Antibody Fv variants against a Rieske domain-containing protein from Apibacter

Target: MIKKNINLFLFFLIFSLFTHCTNGDKTISCFPNTSINVALDLGLPSNQNLASINGYVYVPAGPLSGTRGLIVINTSQGFVAYDRNAPHICPSESSTLEVVDDFYILCPDDGAQWLFNGQPIGDKAAGRPPKSYPAQLIGNMVYINYN

Starting Fv, numbered sequentially along each chain (H: marks heavy-chain residues and L: light-chain residues; target residues have no prefix): VH: QVQLVQSGAEVKKPGASVKVSCKASGYTFTDYLLSWVRQAPGQGLEWMGVISSKNGSLYAQKLQGRVTMTTDTSTSTAYMELRSLRSDDTAVYYCARIYRSWFDVWGQGTTVTVSS VL: DIQMTQSPSSLSASVGDRVTITCRASEDIWKRLSWYQQKPGKAPKLLIYAASTLQTGVPSRFSGSGSGTDFTLTISSLQPEDFATYYCQQDFFLRTFGQGTKLEIK

Structure prediction before any mutation:
């Protein structure tokens, strides 16, 4: 009886952890739910920084590029696209992520920081990476699509 | 108190290498990035690059290929190694802690003299 | 590279004077600018960050202003301990320091 109840409790505890991890909210509830549909031509001068590893560009805010825009980075593991709104703050000018030193991402509001792979520096973002979107290089175009 | 303490002065010949250390105390070393900045005699400040405690780094383009920056998290120490030294590498070398995007704490500086 | 040009390169002033040092960026850096003070034989010391915000522990006679390409450091009433070289620094694209402004006390 007691051993069976302990196993059942441990099962519910593990199930809660799995559903919590499965539903893992990487962003706060006020984070915009925006469709993303962006194509970047690497042949354009405005995008030439994307040709180099750790090169990046900002994509301006728009109906299909997020309320604060995007950061798109050419990493050694492929292209990544981040929403410029910090994952842990409601949208504002101060929540708009900035690149520093071609090396890290900074939230001006509270000083939260991340490496380009989304790994936090310190604990100000409570372990939340920047919100990322799928990005693919096809030919000379980087496509970023999210629904 | 937050502090960066650098290794002592070095005299080197052209073609040699130098490795400068920067020991941090009074804060969580892995929570902050570090930068290196140098100053030739009578000249202004020159940014050399940035390093994280996870051994990722980015170097100023003029120094690419001659500089290596590393950290040892077990001793809270950053290192800057400059190779193939030239006389125009004679300078005071500073480490600086990056807070957000500015340098809020600096080491005392390390003089490196390159002469034949 | 973003070039940072300071003006003047040097100046002399008396205790109590209002001193203004300017810094011009070769392109728009928004407010990504800091000011440092360096006394002879010492490391630089942060005075102003984000163009206009005073670092903790810096006397209120120091102030910064500007955005875009034109920035100003002002010392409202010069003190003897303000003898130093002053550097601006941008962090909008990599990092570049101005060439410095040497402030001498008459």
């Amino acid at each position: 009886m007691i051993k069976k109840n302990i196993n059942l409790f441990l099962f519910f505890l593990i199930f809660s952890l799995f559903t919590h991890c499965t539903n893992g909210d990487k962003t706060i509830s006020c984070f915009p739910n925006t469709s993303i549909n962006v194509a970047l031509d690497l042949g354009l001068p405005s995008n030439q920084n994307l040709a180099s590893i750790n090169g990046y560009v900002y994509v301006p805010a728009g109906p299909l590029s997020g309320t604060r825009g995007l950061i798109v980075i050419n990493t050694s593991q492929g292209f990544v696209a981040y929403d410029r709104n910090a994952p842990h703050i409601c949208p504002s000018e101060s929540s708009t992520l900035e690149v520093v030193d071609d090396f890290y991402i900074l939230c001006p509001d509270d000083g939260a920081q991340w490496l380009f792979n989304g790994q936090p520096i310190g604990d100000k973002a409570a372990g939340r990476p920047p919100k990322s979107y799928p990005a693919q290089l096809i030919g000379n175009m980087v496509y970023i699509n999210y629904n | 108190q937050v502090q960066l303490v650098q290794s002592g002065a070095e005299v080197k010949k052209p073609g040699a290498s130098v490795k400068v250390s920067c020991k941090a105390s009074g804060y969580t070393f892995t929570d902050y990035l570090l930068s290196w900045v140098r100053q030739a005699p009578g000249q202004g400040l020159e940014w050399m690059g940035v390093i994280s405690s996870k051994n990722g780094s980015l170097y100023a383009q003029k120094l690419q290929g001659r500089v290596t920056m590393t950290t040892d998290t077990s001793t809270s120490t950053a290192y800057m190694e400059l190779r193939s030294l030239r006389s125009d590498d004679t300078a005071v070398y500073y480490c600086a802690r990056i807070y957000r995007s500015w340098f809020d704490v600096w080491g005392q500086g390390t003089t490196v003299t390159v002469s034949s | 590279d973003i070039q940072m040009t300071q003006s003047p390169s040097s100046l002399s002033a008396s205790v109590g004077d209002r001193v203004t040092i300017t810094c011009r960026a070769s392109e728009d850096i928004w407010k990504r600018l800091s000011w440092y003070q360096q006394k002879p034989g010492k490391a630089p010391k942060l005075l102003i960050y984000a163009a206009s915000t005073l670092q903790t522990g810096v006397p209120s006679r120091f102030s910064g202003s500007g955005s875009g390409t034109d920035f100003t450091l002002t010392i409202s009433s010069l003190q003897p301990e303000d003898f130093a070289t002053y550097y601006c620094q941008q962090d909008f694209f990599l990092r570049t320091f101005g060439q410095g402004t040497k402030l001498e006390i008459k």

All structures and changes in binding described here were predicted, and none was measured.

1. With H:Y32->V, H:V50->S and H:S52->I, computed binding went far down from the starting design, and no reliable complex emerged. In CDR-H2, H:V50 had rested against D101 and F103, and H:S52 against F103; H:Y32 in CDR-H1 had only grazed I121. Losing a nonpolar side chain and adding bulk beside the F103 ring were both plausible causes.

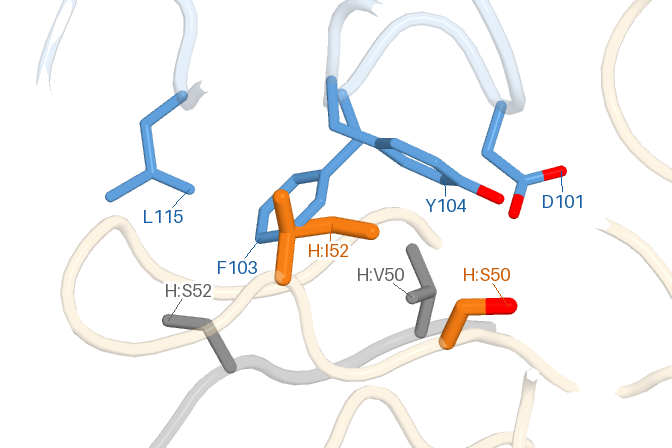
H:S52->I and H:V50->S overlaid on the earlier pose near D101, F103 and Y104, with old side chains gray, new ones orange and target residues blue. Only one of the repeated predictions is pictured each time, with dashes for its possible hydrogen bonds; a bond that most other predictions lack is treated as absent in the text.

2. H:L33->F, H:I51->V and H:S57->K also sent computed binding sharply down, leaving the pose uncertain. H:L33 in CDR-H1 had nestled against F103, Y104 and I121, a hydrophobic patch where a rigid ring may have fitted poorly. The other two positions had lain at the fringe of F103.

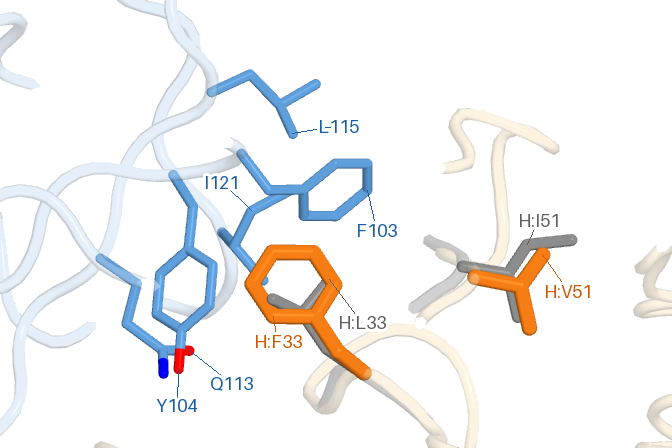
H:L33->F and H:I51->V beside F103, Y104 and I121.

3. Computed binding went up with H:G56->E, H:L58->N and H:S101->A, and this variant became the current lead. H:E56 leaned on F103, which glycine had scarcely reached. H:N58 kept the leucine's contact with F103 and traded its contact with D102 for a hydrogen bond to the D101 backbone, a natural role for an amide beside an exposed loop. In CDR-H3, H:A101 met V100 as serine had, but with a nonpolar methyl. Any of the three could have contributed.

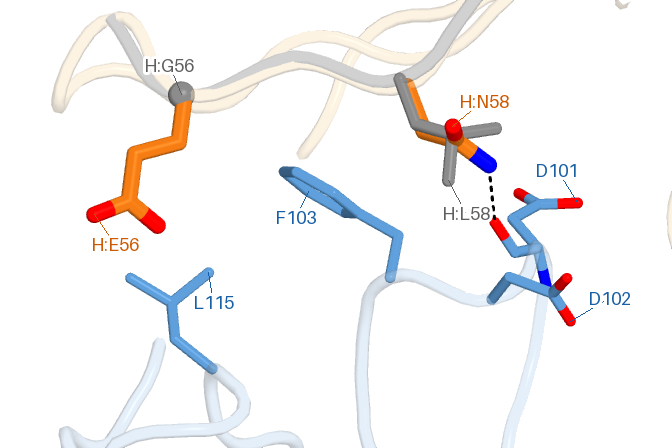
H:L58->N and H:G56->E near D101, D102 and F103.

4. The pair H:A101->M and L:R95->K brought computed binding down. Methionine lay against L106 instead of V100. In CDR-L3, lysine preserved the salt bridge to D101 but not arginine's close packing there. H:K54 gained contact with L115, while H:V50 lost D101 and L:R32 lost its hydrogen bond to the V99 backbone. Keeping the positive charge was apparently not enough to hold this region snug.

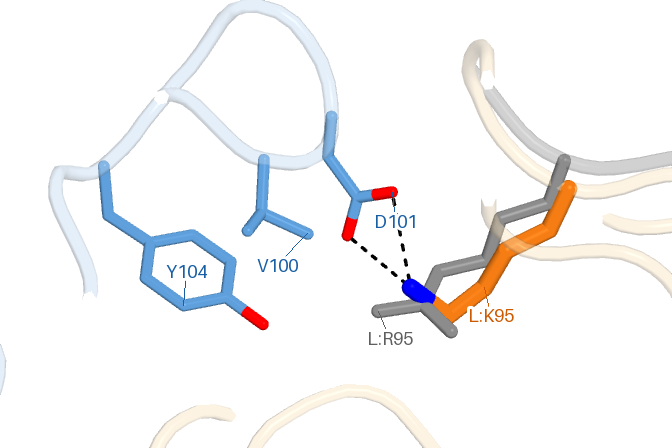
L:R95->K near V100, D101 and Y104.

5. For H:L33->S, H:K54->H and L:L94->N, computed binding went down, and the Fv adopted a different pose. H:S33 hydrogen-bonded to D41, H:H54 brushed M141, and L:N94 made a backbone hydrogen bond with Q48. The leucines had covered the F103 patch and the D101–D102 loop, so making both polar probably weakened the hold on the original site.

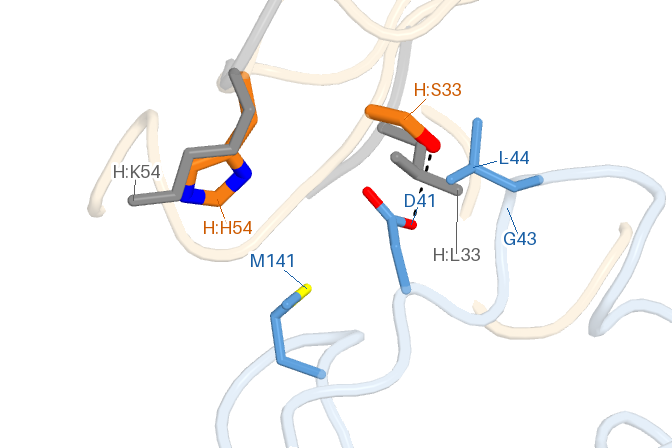
H:L33->S and H:K54->H near D41, L44 and M141, with the earlier binder overlaid on the new pose.

6. A large drop in computed binding followed H:S52->R, H:S57->G and H:A101->G. H:R52 still met F103, and position 57 remained peripheral. H:G101 left V100 and only skimmed Y104 and L106. Its neighbor H:R100 lost contact with L106, its backbone hydrogen bond with Y104 and its hydrogen bond to the P108 backbone. A flexible glycine may have loosened CDR-H3, though the bulky arginine at 52 could also have shifted the fit.

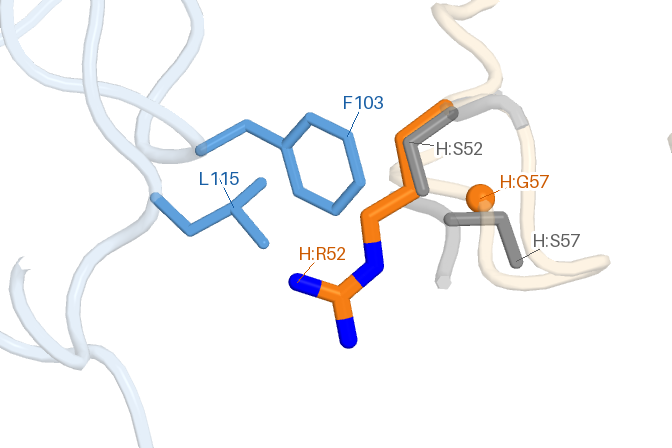
H:S52->R and H:S57->G near F103 and L115.

7. H:D31->R, H:L33->I and L:D91->L took computed binding far down. H:R31 stayed against G122 and added a salt bridge to D123, while H:I33 reached the same residues as leucine. L:R32 drew closer to E98, but L:L91 gave up a faint contact with V100, and H:R100 lost L106. These modest changes did not explain so large a fall.

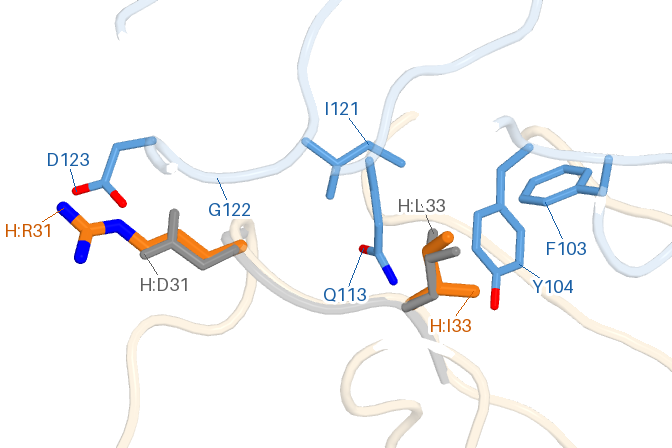
H:L33->I and H:D31->R near F103, Y104, I121, G122 and D123.

8. With H:K54->L, L:L94->F and L:R95->S, computed binding went steeply down and the complex could not be placed with confidence. H:K54 had been marginal, near L115 and Q119, whereas L:L94 and L:R95 had gripped the acidic D101–D102 loop. Serine could not replace the salt bridge to D101, a likely part of the loss.

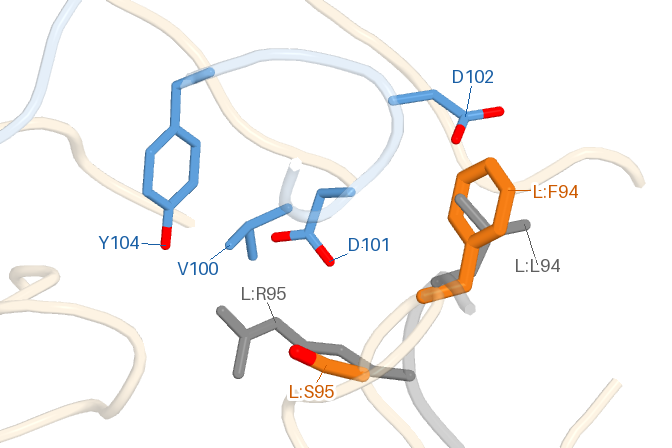
L:L94->F and L:R95->S beside V100, D101 and D102.

9. Computed binding went far down for H:S52->Y, H:R100->D and L:L94->V, again without a dependable pose. H:R100 had made backbone hydrogen bonds with Y104 and Q113, bonded to the P108 and D110 backbones, and lain along L106, D110 and G111. A short, negative aspartate seemed ill suited to a loop carrying D109 and D110. The other mutations also altered side chains that had touched F103 and the D101–D102 loop.

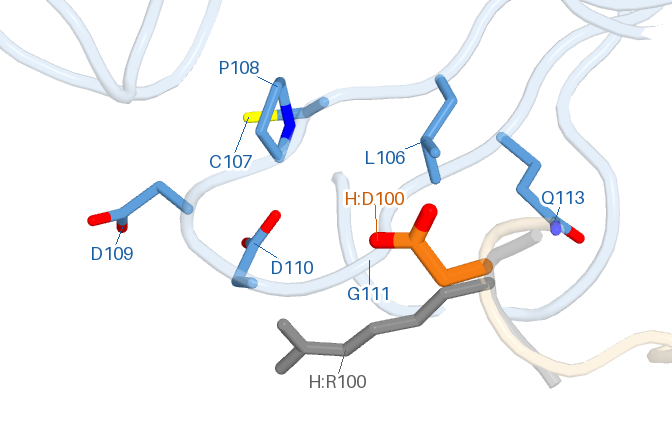
H:R100->D overlaid on the earlier pose near L106, P108, D109, D110 and Q113.

10. The combination of H:L33->K, H:S57->V and L:R95->S drove computed binding well down, with no trustworthy structure. It put a charge where leucine had met F103, Y104 and I121, and removed the positive partner of D101. Either could have outweighed the change at the outlying position 57.

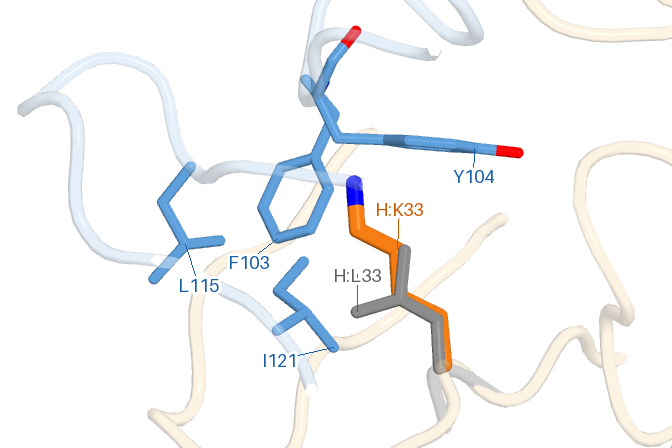
H:L33->K overlaid on the earlier pose near F103, Y104 and I121.

11. With H:R100->Y and L:R32->K, computed binding went up, making this variant the current lead. Tyrosine retained the backbone hydrogen bonds with Y104 and Q113, the bond to the D110 backbone, and the contacts with D110 and G111. It gave up L106 and the bond to P108. Position 100 therefore seemed not to need a positive charge, since a large side chain with a hydrogen-bond donor could serve. In CDR-L1, L:K32 kept the salt bridge to E98 but dropped the bond to the V99 backbone, and elsewhere H:K54 settled against L115. Neither mutation was tested alone.

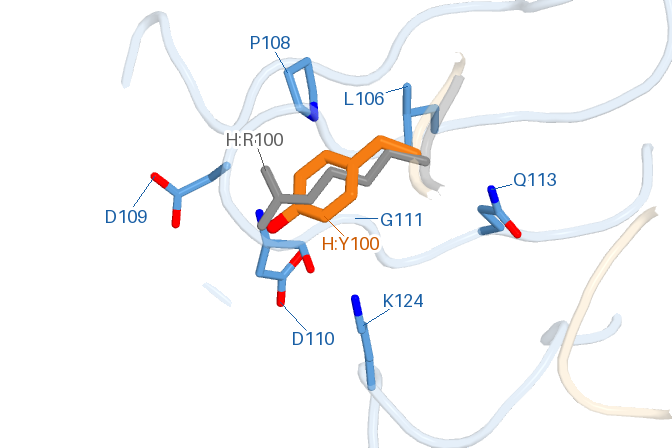
H:R100->Y near P108, D110, G111 and Q113.

12. H:L33->E, H:E56->S and L:R95->D pushed computed binding far down, and the pose became unreliable. Glutamate brought charge to the hydrophobic patch, and serine shortened a side chain that had reached F103. Aspartate replaced the salt-bridge partner of D101 with a like charge, which would be expected to repel it.

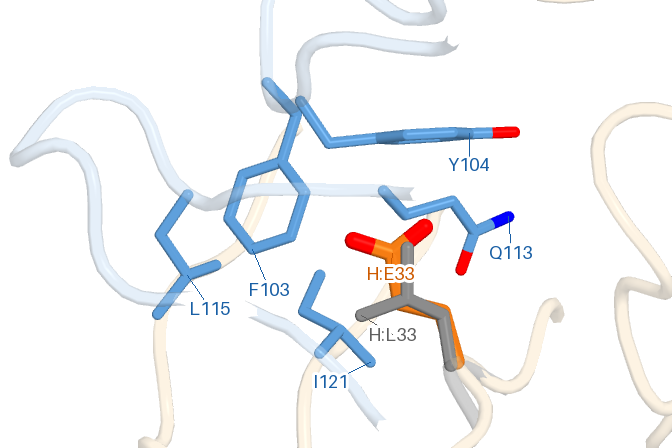
H:L33->E overlaid on the earlier pose near F103, Y104 and I121.

13. After H:K54->S, L:D91->Y and L:F93->G, computed binding went up, and the variant took over as the current lead. H:S54 touched L115 more lightly than lysine had. L:Y91 just reached V100, where aspartate had made no lasting contact, and L:G93 lost a faint contact with D102. The contacts offered little explanation. Removing a negative charge near an acidic surface might have helped, but L:D91->L had done that too, within an unfavorable variant.

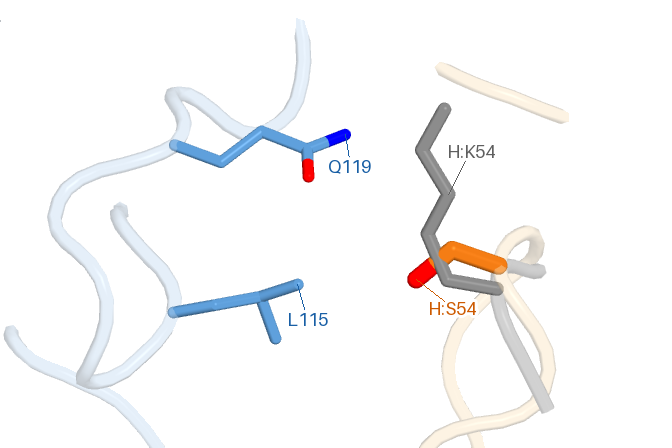
H:K54->S near L115 and Q119.

14. H:Y32->H, H:S54->T and H:S57->N left computed binding essentially unchanged, so the current lead stood. H:H32 still grazed I121, H:T54 lay loosely near L115 and now Q119, and H:N57 skimmed F103. These edge positions appeared to tolerate modest polar swaps.

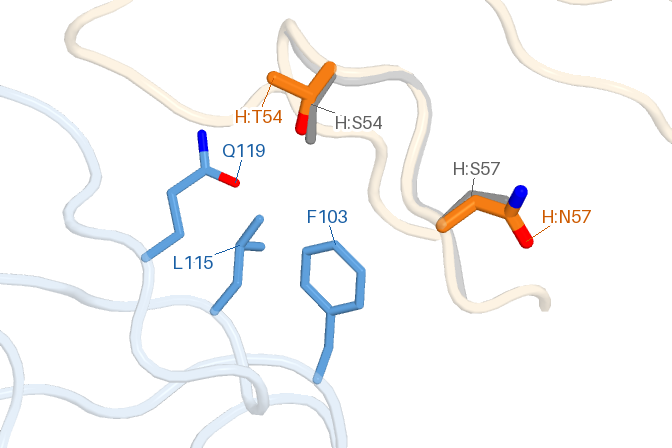
H:S54->T and H:S57->N near F103, L115 and Q119.

15. Computed binding went sharply down with H:S52->L and H:A101->I. H:L52 extended beyond F103 to L115 and I121, H:I101 touched L106 as well as V100, and H:E56 gained L115. The added hydrophobic contact did not account for a loss. Together with the earlier enlargements at 52 and 101, the result suggested limited room at one or both positions.

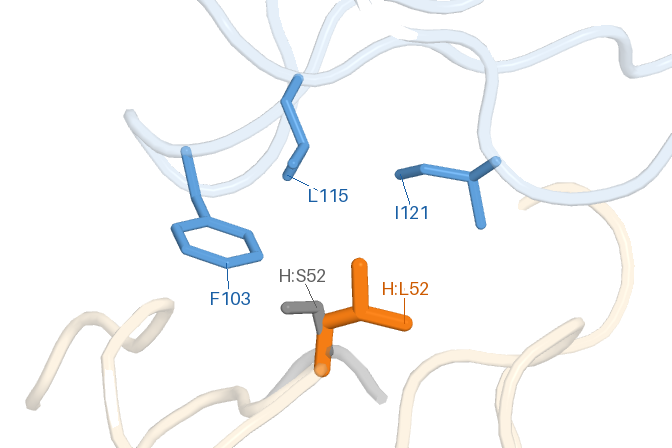
H:S52->L near F103, L115 and I121.

16. For H:L33->R, H:Y99->R and L:L94->W, computed binding went far down, and no convincing complex was found. Arginine replaced the leucine on the hydrophobic patch, and a second arginine put positive charge where H:Y99 in CDR-H3 had brushed K124. Tryptophan may also have crowded the D101–D102 loop.

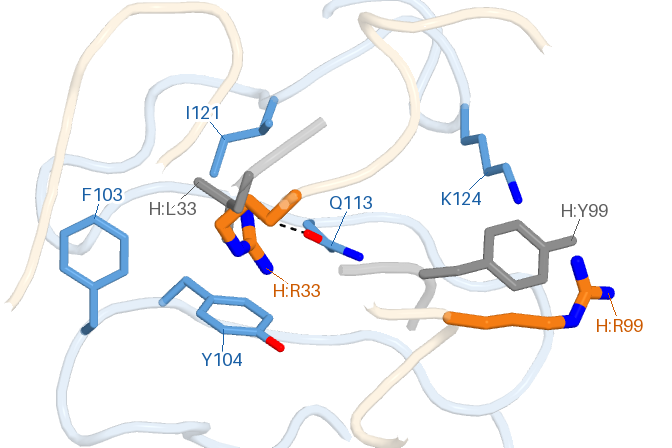
H:L33->R and H:Y99->R near F103, Y104, I121 and K124.

The best design overall was variant 13, which carried H:K54->S, H:G56->E, H:L58->N, H:R100->Y, H:S101->A, L:R32->K, L:D91->Y and L:F93->G. Its computed binding was far above that of the starting design, and its interface was predicted with confidence.

Final Fv: VH: QVQLVQSGAEVKKPGASVKVSCKASGYTFTDYLLSWVRQAPGQGLEWMGVISSSNESNYAQKLQGRVTMTTDTSTSTAYMELRSLRSDDTAVYYCARIYYAWFDVWGQGTTVTVSS VL: DIQMTQSPSSLSASVGDRVTITCRASEDIWKKLSWYQQKPGKAPKLLIYAASTLQTGVPSRFSGSGSGTDFTLTISSLQPEDFATYYCQQYFGLRTFGQGTKLEIK

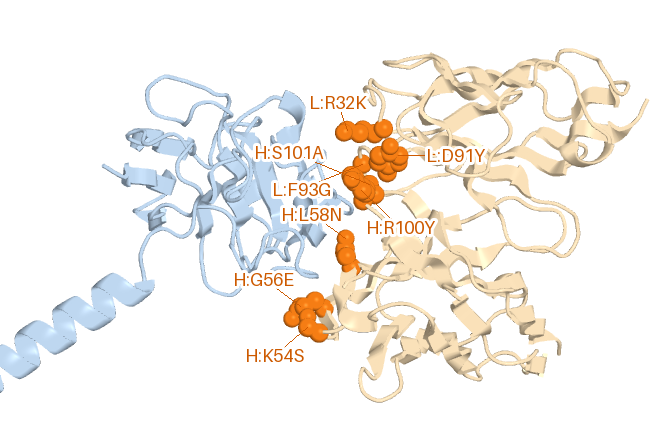
The whole final complex, with the target pale blue, the binder pale orange and side chains that differ from the start as orange spheres.

Because mutations always came in groups, the preferences of single positions remained inferences. On the patch formed by F103, Y104 and I121, the predictions favored leucine at H:33; every variant replacing it lost ground, even the one with isoleucine. Around F103 they favored H:V50, a small serine at H:52, and H:E56 and H:N58, the last also bonding to the D101 backbone.

At the acidic D101–D102 loop, the favored arrangement was L:L94 and a salt-bridging L:R95, supported by H:V50 and the framework residue H:W47. E98 paired with a positive side chain at L:32, either arginine or lysine. In CDR-H3, the predictions favored a large hydrogen-bond donor at H:100, finally tyrosine, lying along P108, D110 and G111 with its backbone bonded to Y104 and Q113. Beside it, a small alanine at H:101 suited V100.

The predictions argued against charge at H:33, bulk at H:52, glycine or large side chains at H:101, acids at H:100 or L:95, and replacing L:L94. They left more freedom at the rim, at H:32, H:54 and H:57. Added contacts or an extra salt bridge did not by themselves signal better computed binding.